# Designing a nanobody against 6-carboxy-5,6,7,8-tetrahydropterin synthase

The target is bacterial 6-carboxy-5,6,7,8-tetrahydropterin synthase.

Target sequence: MFRITKQFHFSASHQLLRLADDHPCKRLHGHNYIVEIELAADALDENGFVRDYHDLAAFQRYVDETLDHRHLNDVFGHDAVTAEWLAKHFFDWCRERLPETSCVRVSETPKTWAEYRP

Starting nanobody, numbered sequentially along the chain: EVQLVESGGGQVETGGSLRLSCQASGSTSGIISMAWFRQRPGKEREFVATIFVPGDFTTYGSSVKGRFTISRDNAKSTVYLQMNSLKPEDTAVYYCYAYANNEASWGQGTQVTVSS

The two are predicted to dock like this:
């Protein structure tokens, strides 16, 4: 099994409105998100690739145009936009376009990561 | 710049079903997400269901998951909410929501009343 990864960054705000009123994350706050997209294949193509990294340009544009410097509750129309939710969302977004998509990881802080692997 | 018009509300008995529709007009090519929220009597507006337009990815509020289904007509800027197994606590004004062109838009709301 061959694997490649690429990281993407954006800054955004959110509120986790389902939490208790005294929970800090219920208040409006922001993160510098890191998103790691993993692609995997059992065999390399004729050029020796799992997938050309250039093919992730569409994901870069999505992040830059739709998410960066936005309020995620508004963008997605709901109030539970957690790192876990984003990991699954980004996986589904990438999998639809890149069948080699095997895992997505999302970080909200330097010490914490959420992962979606089907 | 996006206008939203809800329809399909009404009165139904407990256990019944209703289907809400929301027609978007105006600058609809820029719609990123469409959603339903509701406001129950004496409560704050709360999330019900959303559909993220690229890929039609859906998310549901915990109180409606398994009973409600959000869907969209690809040819029209219309979103639907199929509400099954209705309970009296689903009685609310249901609002359509759209995020488009970096801006949120709300409909006027449609009343759903579920009788005992």

All structures here are modeled, and every verdict on binding is a prediction drawn from them, not a measurement.

## Round 1

The binder changes F to L at position 52 and F to M at position 57, both in CDR2. The variant ranks better and becomes the parent, the design on which further changes are made.

L52 keeps target F76 and H89 while trading Y62 for W85. M57 keeps target H89 and exchanges D92 and W93 for W85 and K88. Packing around the broad W85 ring may explain the gain, though neither change is tested alone.

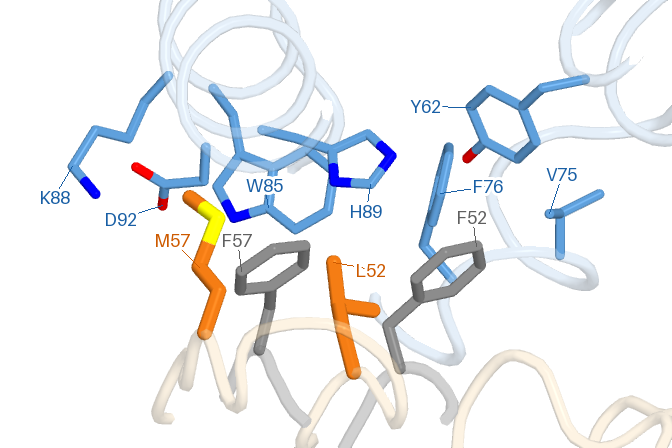
F to L at position 52 and F to M at position 57 near target F76, W85 and H89, with old side chains gray, new ones orange and target residues blue. Here and below, any dashes link polar atoms that lie close in one sampled model; a bond that most other predictions lack is treated as absent in the text.

## Round 2

Changing S to L at position 33, L to I at position 52 and N to D at position 102 is predicted to destabilize the complex greatly.

No reliable binding geometry emerges. In the parent, which is kept, S33 of CDR1 hydrogen-bonds to the backbone of target V75. Leucine lacks the necessary hydroxyl and needs more room, one possible cause of the loss.

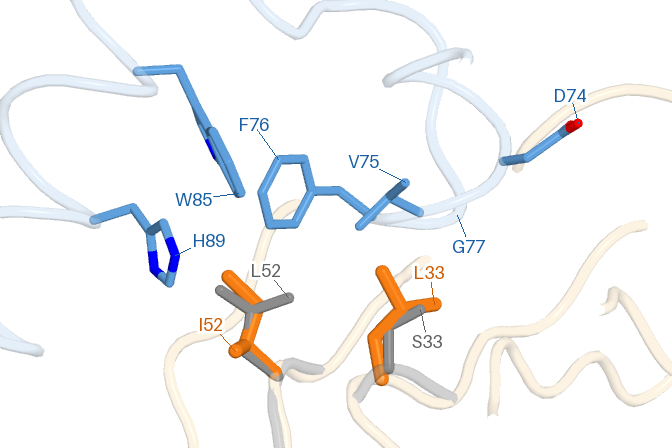
S to L at position 33 and L to I at position 52, overlaid on the parent's pose near target V75, F76 and W85.

## Round 3

With T to I at position 50 and G to Y at position 55, the design ranks far worse.

The model cannot place it with confidence. Binder T50 in CDR2 hydrogen-bonds to the backbone of target F76, and isoleucine keeps threonine's branching but cannot make that bond. Tyrosine may also be awkward where G55 only grazes target E96.

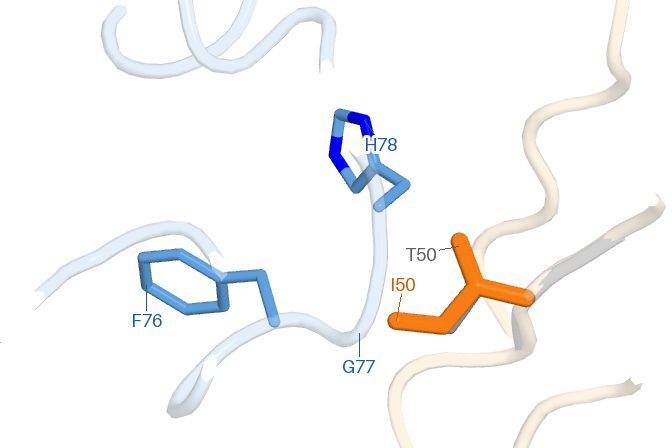
T to I at position 50, superimposed on the parent's pose beside target F76, G77 and H78.

## Round 4

The calculation strongly disfavors S to A at position 33 combined with L to P at position 52.

A33 still touches target F76 but loses the bond to the V75 backbone. P52 retains target W85 and gives up F76 and H89. Binder F47 and Y97 also lose packing against target D79 and D74, respectively. New contacts from binder P54 to target W93 and E96 apparently cannot compensate.

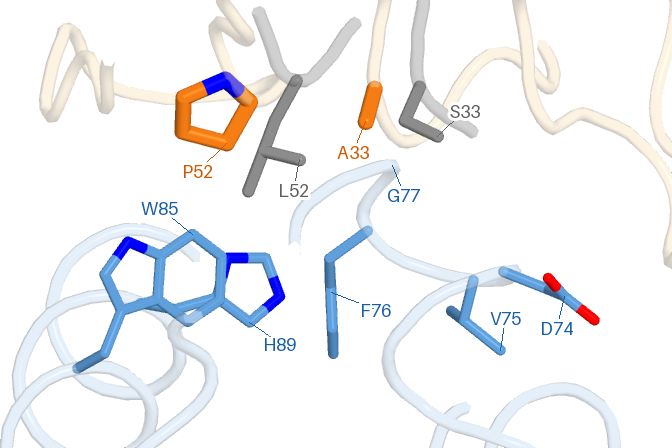
S to A at position 33 and L to P at position 52, with target V75, F76, W85 and H89.

## Round 5

Changing G to P at position 55 and M to A at position 57 leaves the ranking about the same, and the parent stays.

Like glycine, P55 only brushes target E96. A57 loses methionine's contacts with target W85, K88 and H89. The contacts do not explain the tie: either that packing contributes little, or proline offsets its loss, perhaps by stiffening the loop.

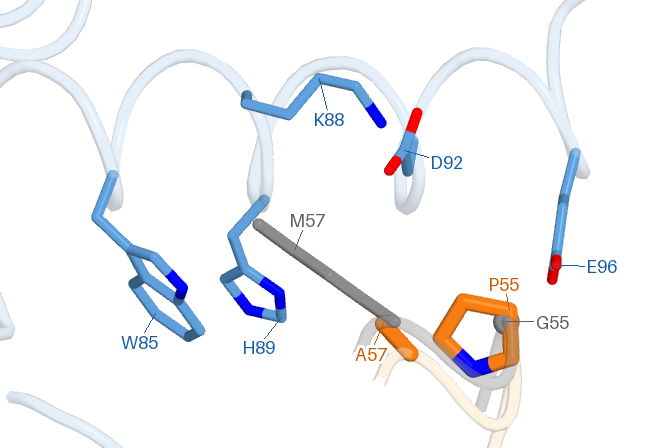
G to P at position 55 and M to A at position 57, with target W85, K88, H89 and E96.

## Round 6

This round combines S to D at position 33, T to L at position 50 and L to F at position 52. It ranks far worse.

Its placement is uncertain. Since the starting binder accommodates F52, suspicion falls on the other changes, which remove the hydroxyls that bond to the backbone of target V75 and F76.

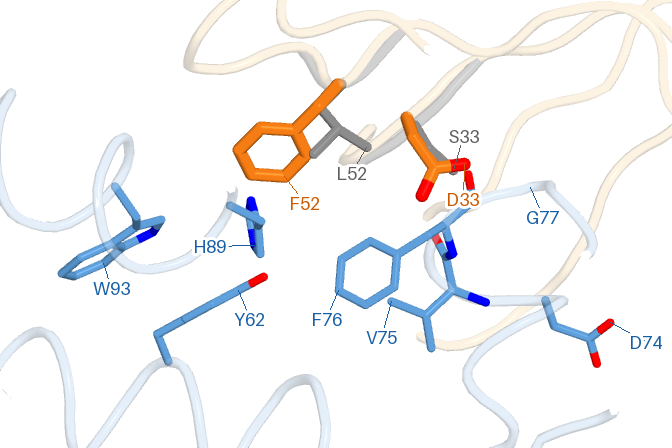
S to D at position 33 and L to F at position 52, overlaid on the parent's pose near target Y62, V75 and F76.

## Round 7

Together, L to F at position 52 and T to S at position 59 are predicted to destabilize the complex.

F52 regains target Y62 at the expense of W85. S59 still lies against target H78 but lacks threonine's hydrogen bond to W85, perhaps because the missing methyl helps orient the hydroxyl. Both changes withdraw from W85, a plausible reason for the decline.

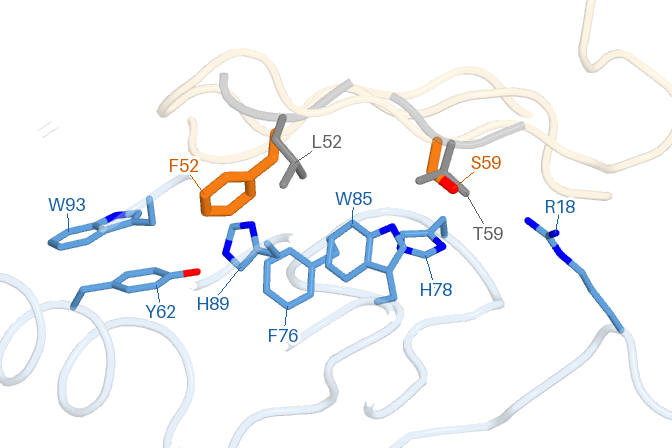
L to F at position 52 and T to S at position 59, with target Y62, F76, H78 and W85.

## Round 8

The pairing of S to F at position 33 with T to S at position 50 is strongly disfavored by the calculation.

There is no dependable model of this complex. Serine could in principle preserve the hydrogen bond at position 50, whereas phenylalanine at 33 cannot bond to target V75 and may crowd its backbone.

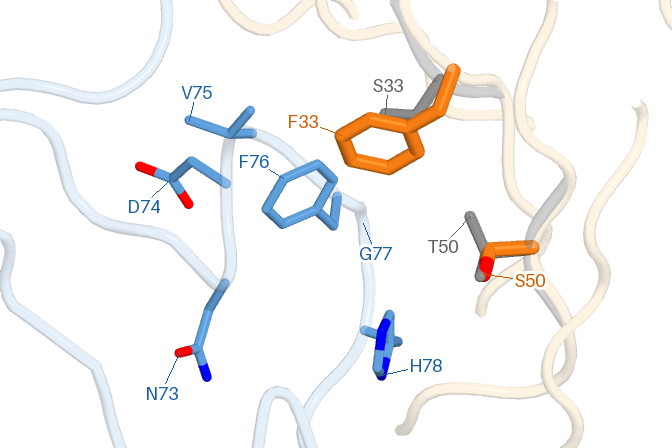
S to F at position 33 and T to S at position 50, set on the parent's pose beside target V75, F76 and H78.

## Round 9

A variant carrying T to D at position 50 and Y to F at position 97 ranks far worse.

Its contacts cannot be assigned reliably. In the parent, Y97 of CDR3 hydrogen-bonds to the backbone of target D74, and phenylalanine lacks its hydroxyl. Aspartate at 50 may add the cost of burying a charge near target F76.

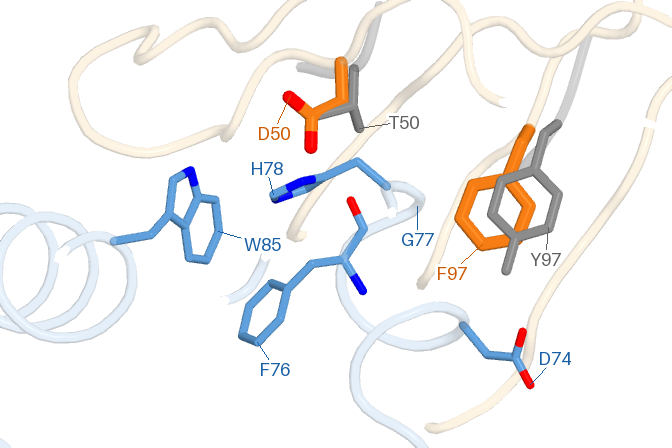
T to D at position 50 and Y to F at position 97, with target D74, F76, G77 and H78.

## Round 10

In CDR3, Y to N at position 99 and N to R at position 102 are predicted to destabilize the complex severely.

The model finds no convincing arrangement. Asparagine probably cannot cover target D74 and V75 as the Y99 ring does, and arginine at 102 would put a positive charge beside target R70.

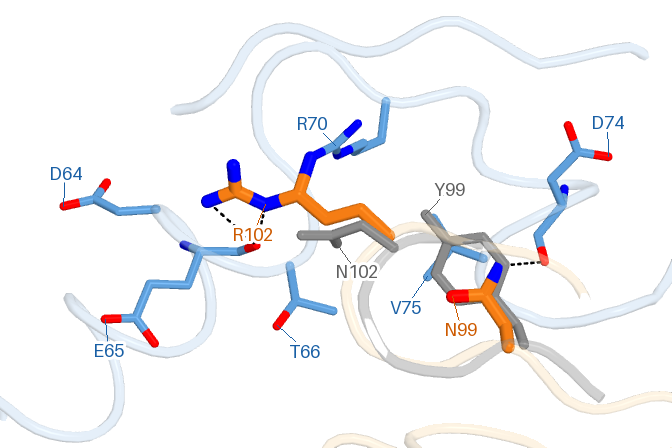
Y to N at position 99 and N to R at position 102, with target R70, D74 and V75.

## Round 11

The calculation favors L to I at position 52 combined with G to S at position 55, and this variant becomes the parent.

I52 keeps target F76 and W85 but releases H89, while binder A35 loses its packing against target G77. S55 now rests against target D92. This added helix contact may outweigh the losses, although isoleucine's shape could also contribute. The result suggests that I52 alone does not account for round 2.

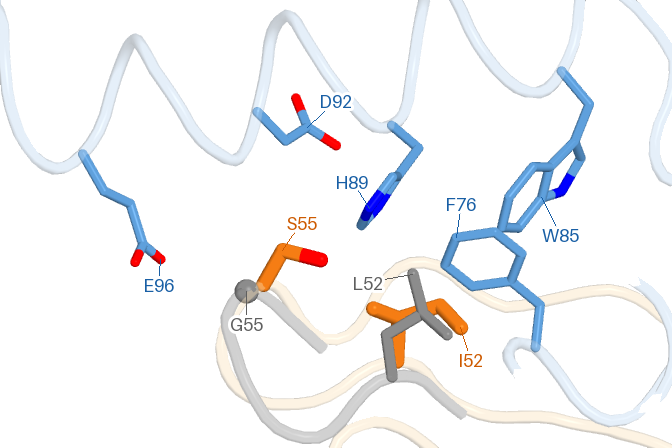
L to I at position 52 and G to S at position 55, with target F76, W85, H89 and D92.

## Round 12

With Y to Q at position 97 and N to V at position 102, the design ranks far worse than its new parent.

Q97 scarcely reaches target D74 and G77, and the bond to the D74 backbone disappears. V102 still meets target R70 but loses the hydrogen bond that N102 makes to the target E65 backbone in this parent. Added packing of binder A35 and T50 against target G77 seems a poor substitute.

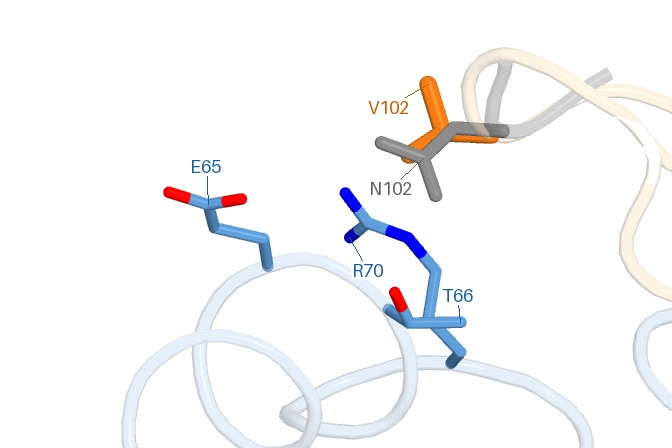
N to V at position 102, with target E65, T66 and R70.

## Round 13

The changes are S to W at position 33, A to S at position 35 and M to W at position 57. The calculation strongly disfavors them.

No trustworthy pose results. Tryptophan is probably too large for the place S33 occupies against target V75 and F76, though the other changes may share the blame.

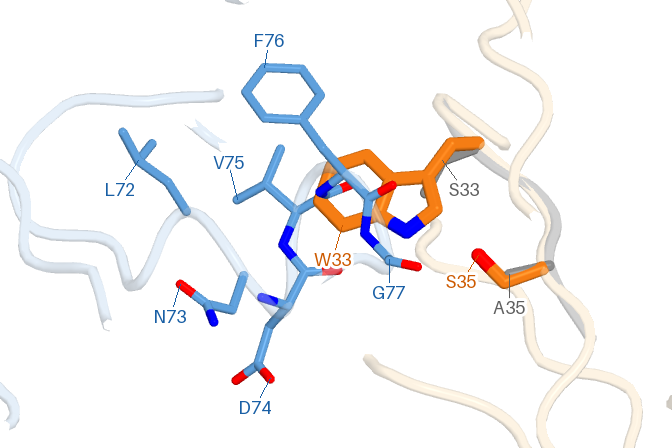
S to W at position 33 and A to S at position 35, overlaid on the parent's pose near target V75, F76 and G77.

## Round 14

Changing I to Y at position 32 and S to G at position 33, both in CDR1, is predicted to destabilize the complex greatly.

The binding geometry is unresolved. Tyrosine may fit poorly where I32 meets target T66. Glycine adds no bulk but cannot supply the side-chain bond to target V75, suggesting, as alanine does, that smallness is not enough at position 33.

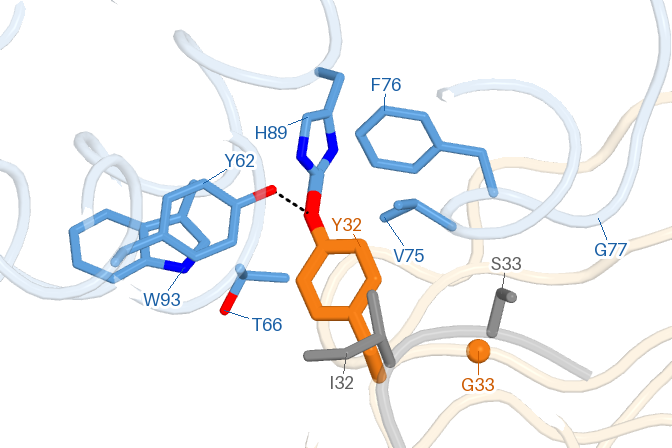
I to Y at position 32 and S to G at position 33, with target T66, V75 and F76.

## Round 15

A design with S to G at position 55 and N to G at position 102 ranks worse.

G55 exchanges packing against target D92 for a hydrogen bond from its own backbone to target E96. G102 loses the bond to target E65 and most contact with R70. Elsewhere, binder P54 gains target W93 and binder F47 loses target D79. Lost side-chain contacts and more flexible loops could both contribute.

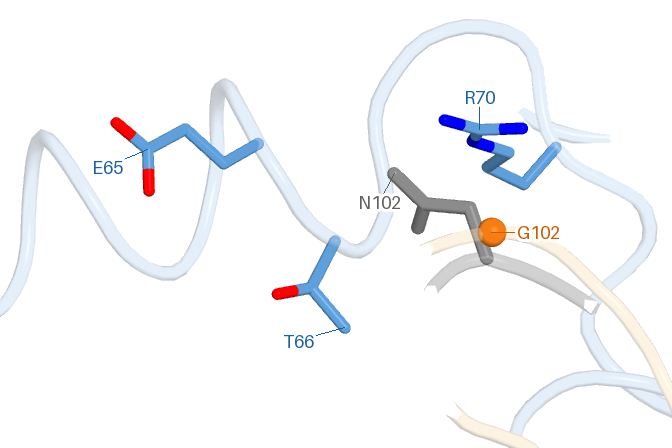
N to G at position 102, with target E65, T66 and R70.

## Round 16

Combining I to E at position 32, S to Q at position 33 and T to S at position 50 is heavily disfavored by the calculation.

The variant cannot be positioned reliably. Glutamine can form hydrogen bonds but may be too long to replace serine beside target V75. Glutamate also brings charge to a previously nonpolar position next to target T66.

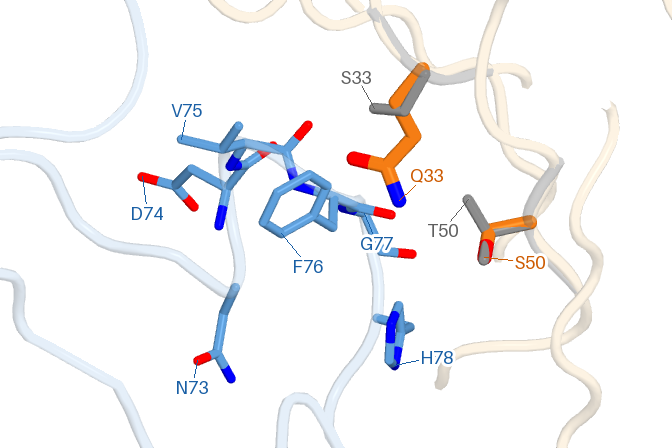
S to Q at position 33 and T to S at position 50, superimposed on the parent's pose near target V75, F76 and H78.

## Round 17

Together, I to V at position 52, V to T at position 53 and M to F at position 57 are predicted to stabilize the complex. All three pass into the parent.

V52 retains target F76 and W85, F57 retains target W85, K88 and H89, and T53 just grazes H89. The new packing appears elsewhere: binder I32 reaches target F76, and binder P54 meets target W93 and E96. A smaller residue at 52 may let the loops settle closer, and a ring at 57 may suit its aromatic neighbors, but these effects are not separated.

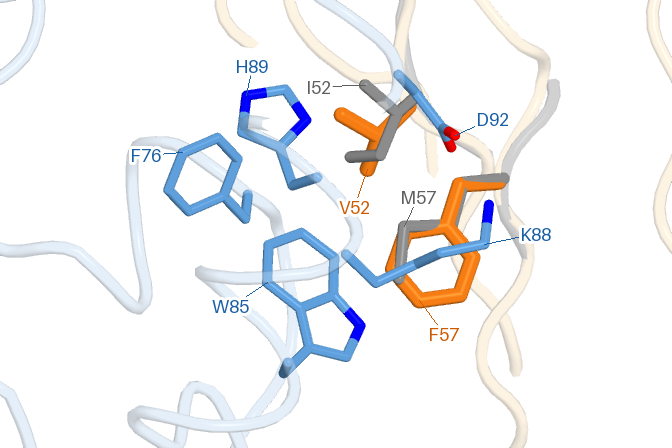
I to V at position 52 and M to F at position 57, with target F76, W85, K88 and H89.

## Round 18

With A to P at position 35 and F to P at position 57, the variant ranks far worse.

The model offers no credible placement. Proline removes a backbone hydrogen-bond donor and restricts the chain, so either change could distort the binder. The ring facing target W85, K88 and H89 is also gone.

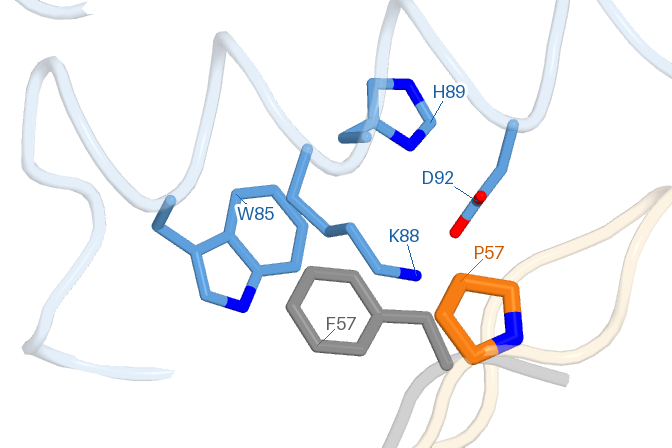
F to P at position 57, with target W85, K88, H89 and D92.

## Round 19

Changing F to V at position 57 and Y to K at position 97 is strongly disfavored by the calculation.

V57 only skims target W85, K88 and D92. K97 keeps the bond to the target D74 backbone and adds a salt bridge to that residue, but loses tyrosine's packing against D74 and G77. Binder T50 gains target G77, while framework F37 and F47 lose target G77 and D79, respectively. The charge pair apparently cannot repay the lost packing.

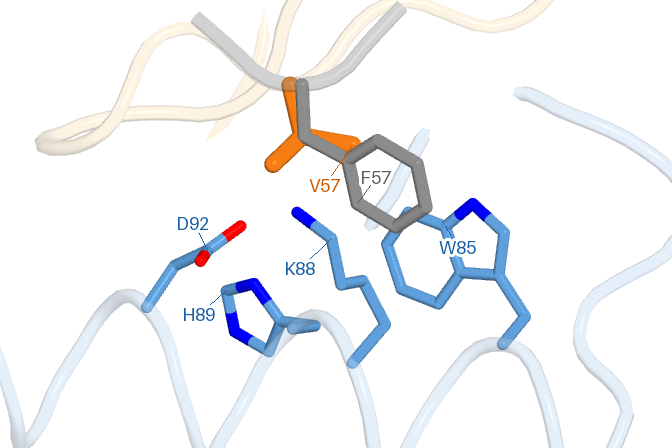
F to V at position 57, with target W85, K88, H89 and D92.

## The final design

The best design comes from round 17 and ranks far better than the start, with a confidently predicted interface. Its net changes are F to V at position 52, V to T at position 53 and G to S at position 55; position 57 has returned to phenylalanine.

Final sequence: EVQLVESGGGQVETGGSLRLSCQASGSTSGIISMAWFRQRPGKEREFVATIVTPSDFTTYGSSVKGRFTISRDNAKSTVYLQMNSLKPEDTAVYYCYAYANNEASWGQGTQVTVSS

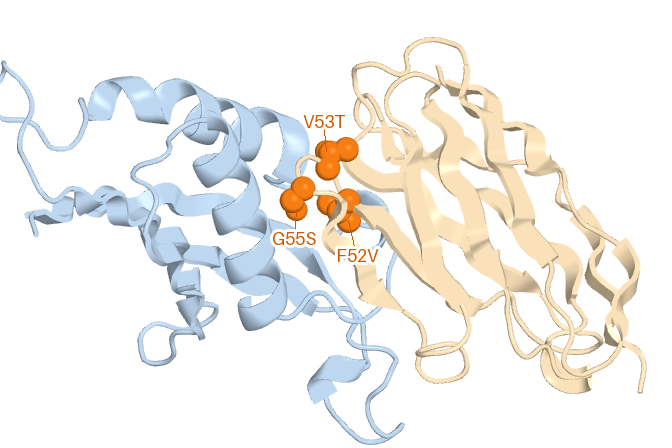
The final complex, with the target pale blue, the binder pale orange and side chains that differ from the start as orange spheres.

## What this target wants from a binder

The predictions favor hydrogen bonds to the target's backbone: binder S33 to V75, T50 to F76, Y97 to D74 and N102 to E65. Every variant altering one of these binder residues ranks worse, although always alongside other changes. Around them, binder I32 and the aromatic F37, F47 and Y99 cover the target from D74 to D79.

The predicted gains lie in CDR2. Favored designs place an aliphatic side chain at 52 against target F76 and W85, and keep T59 bonded to W85. The best also has serine at 55, hydrogen-bonded to target D92, and P54 against target W93 and E96. Position 57 accepts phenylalanine or methionine, and even alanine when paired with proline at 55.

The calculation disfavors combinations that put bulk or charge at 33 or 50, strip their hydroxyls, replace the tyrosines at 97 or 99, or introduce proline at 35, 52 or 57.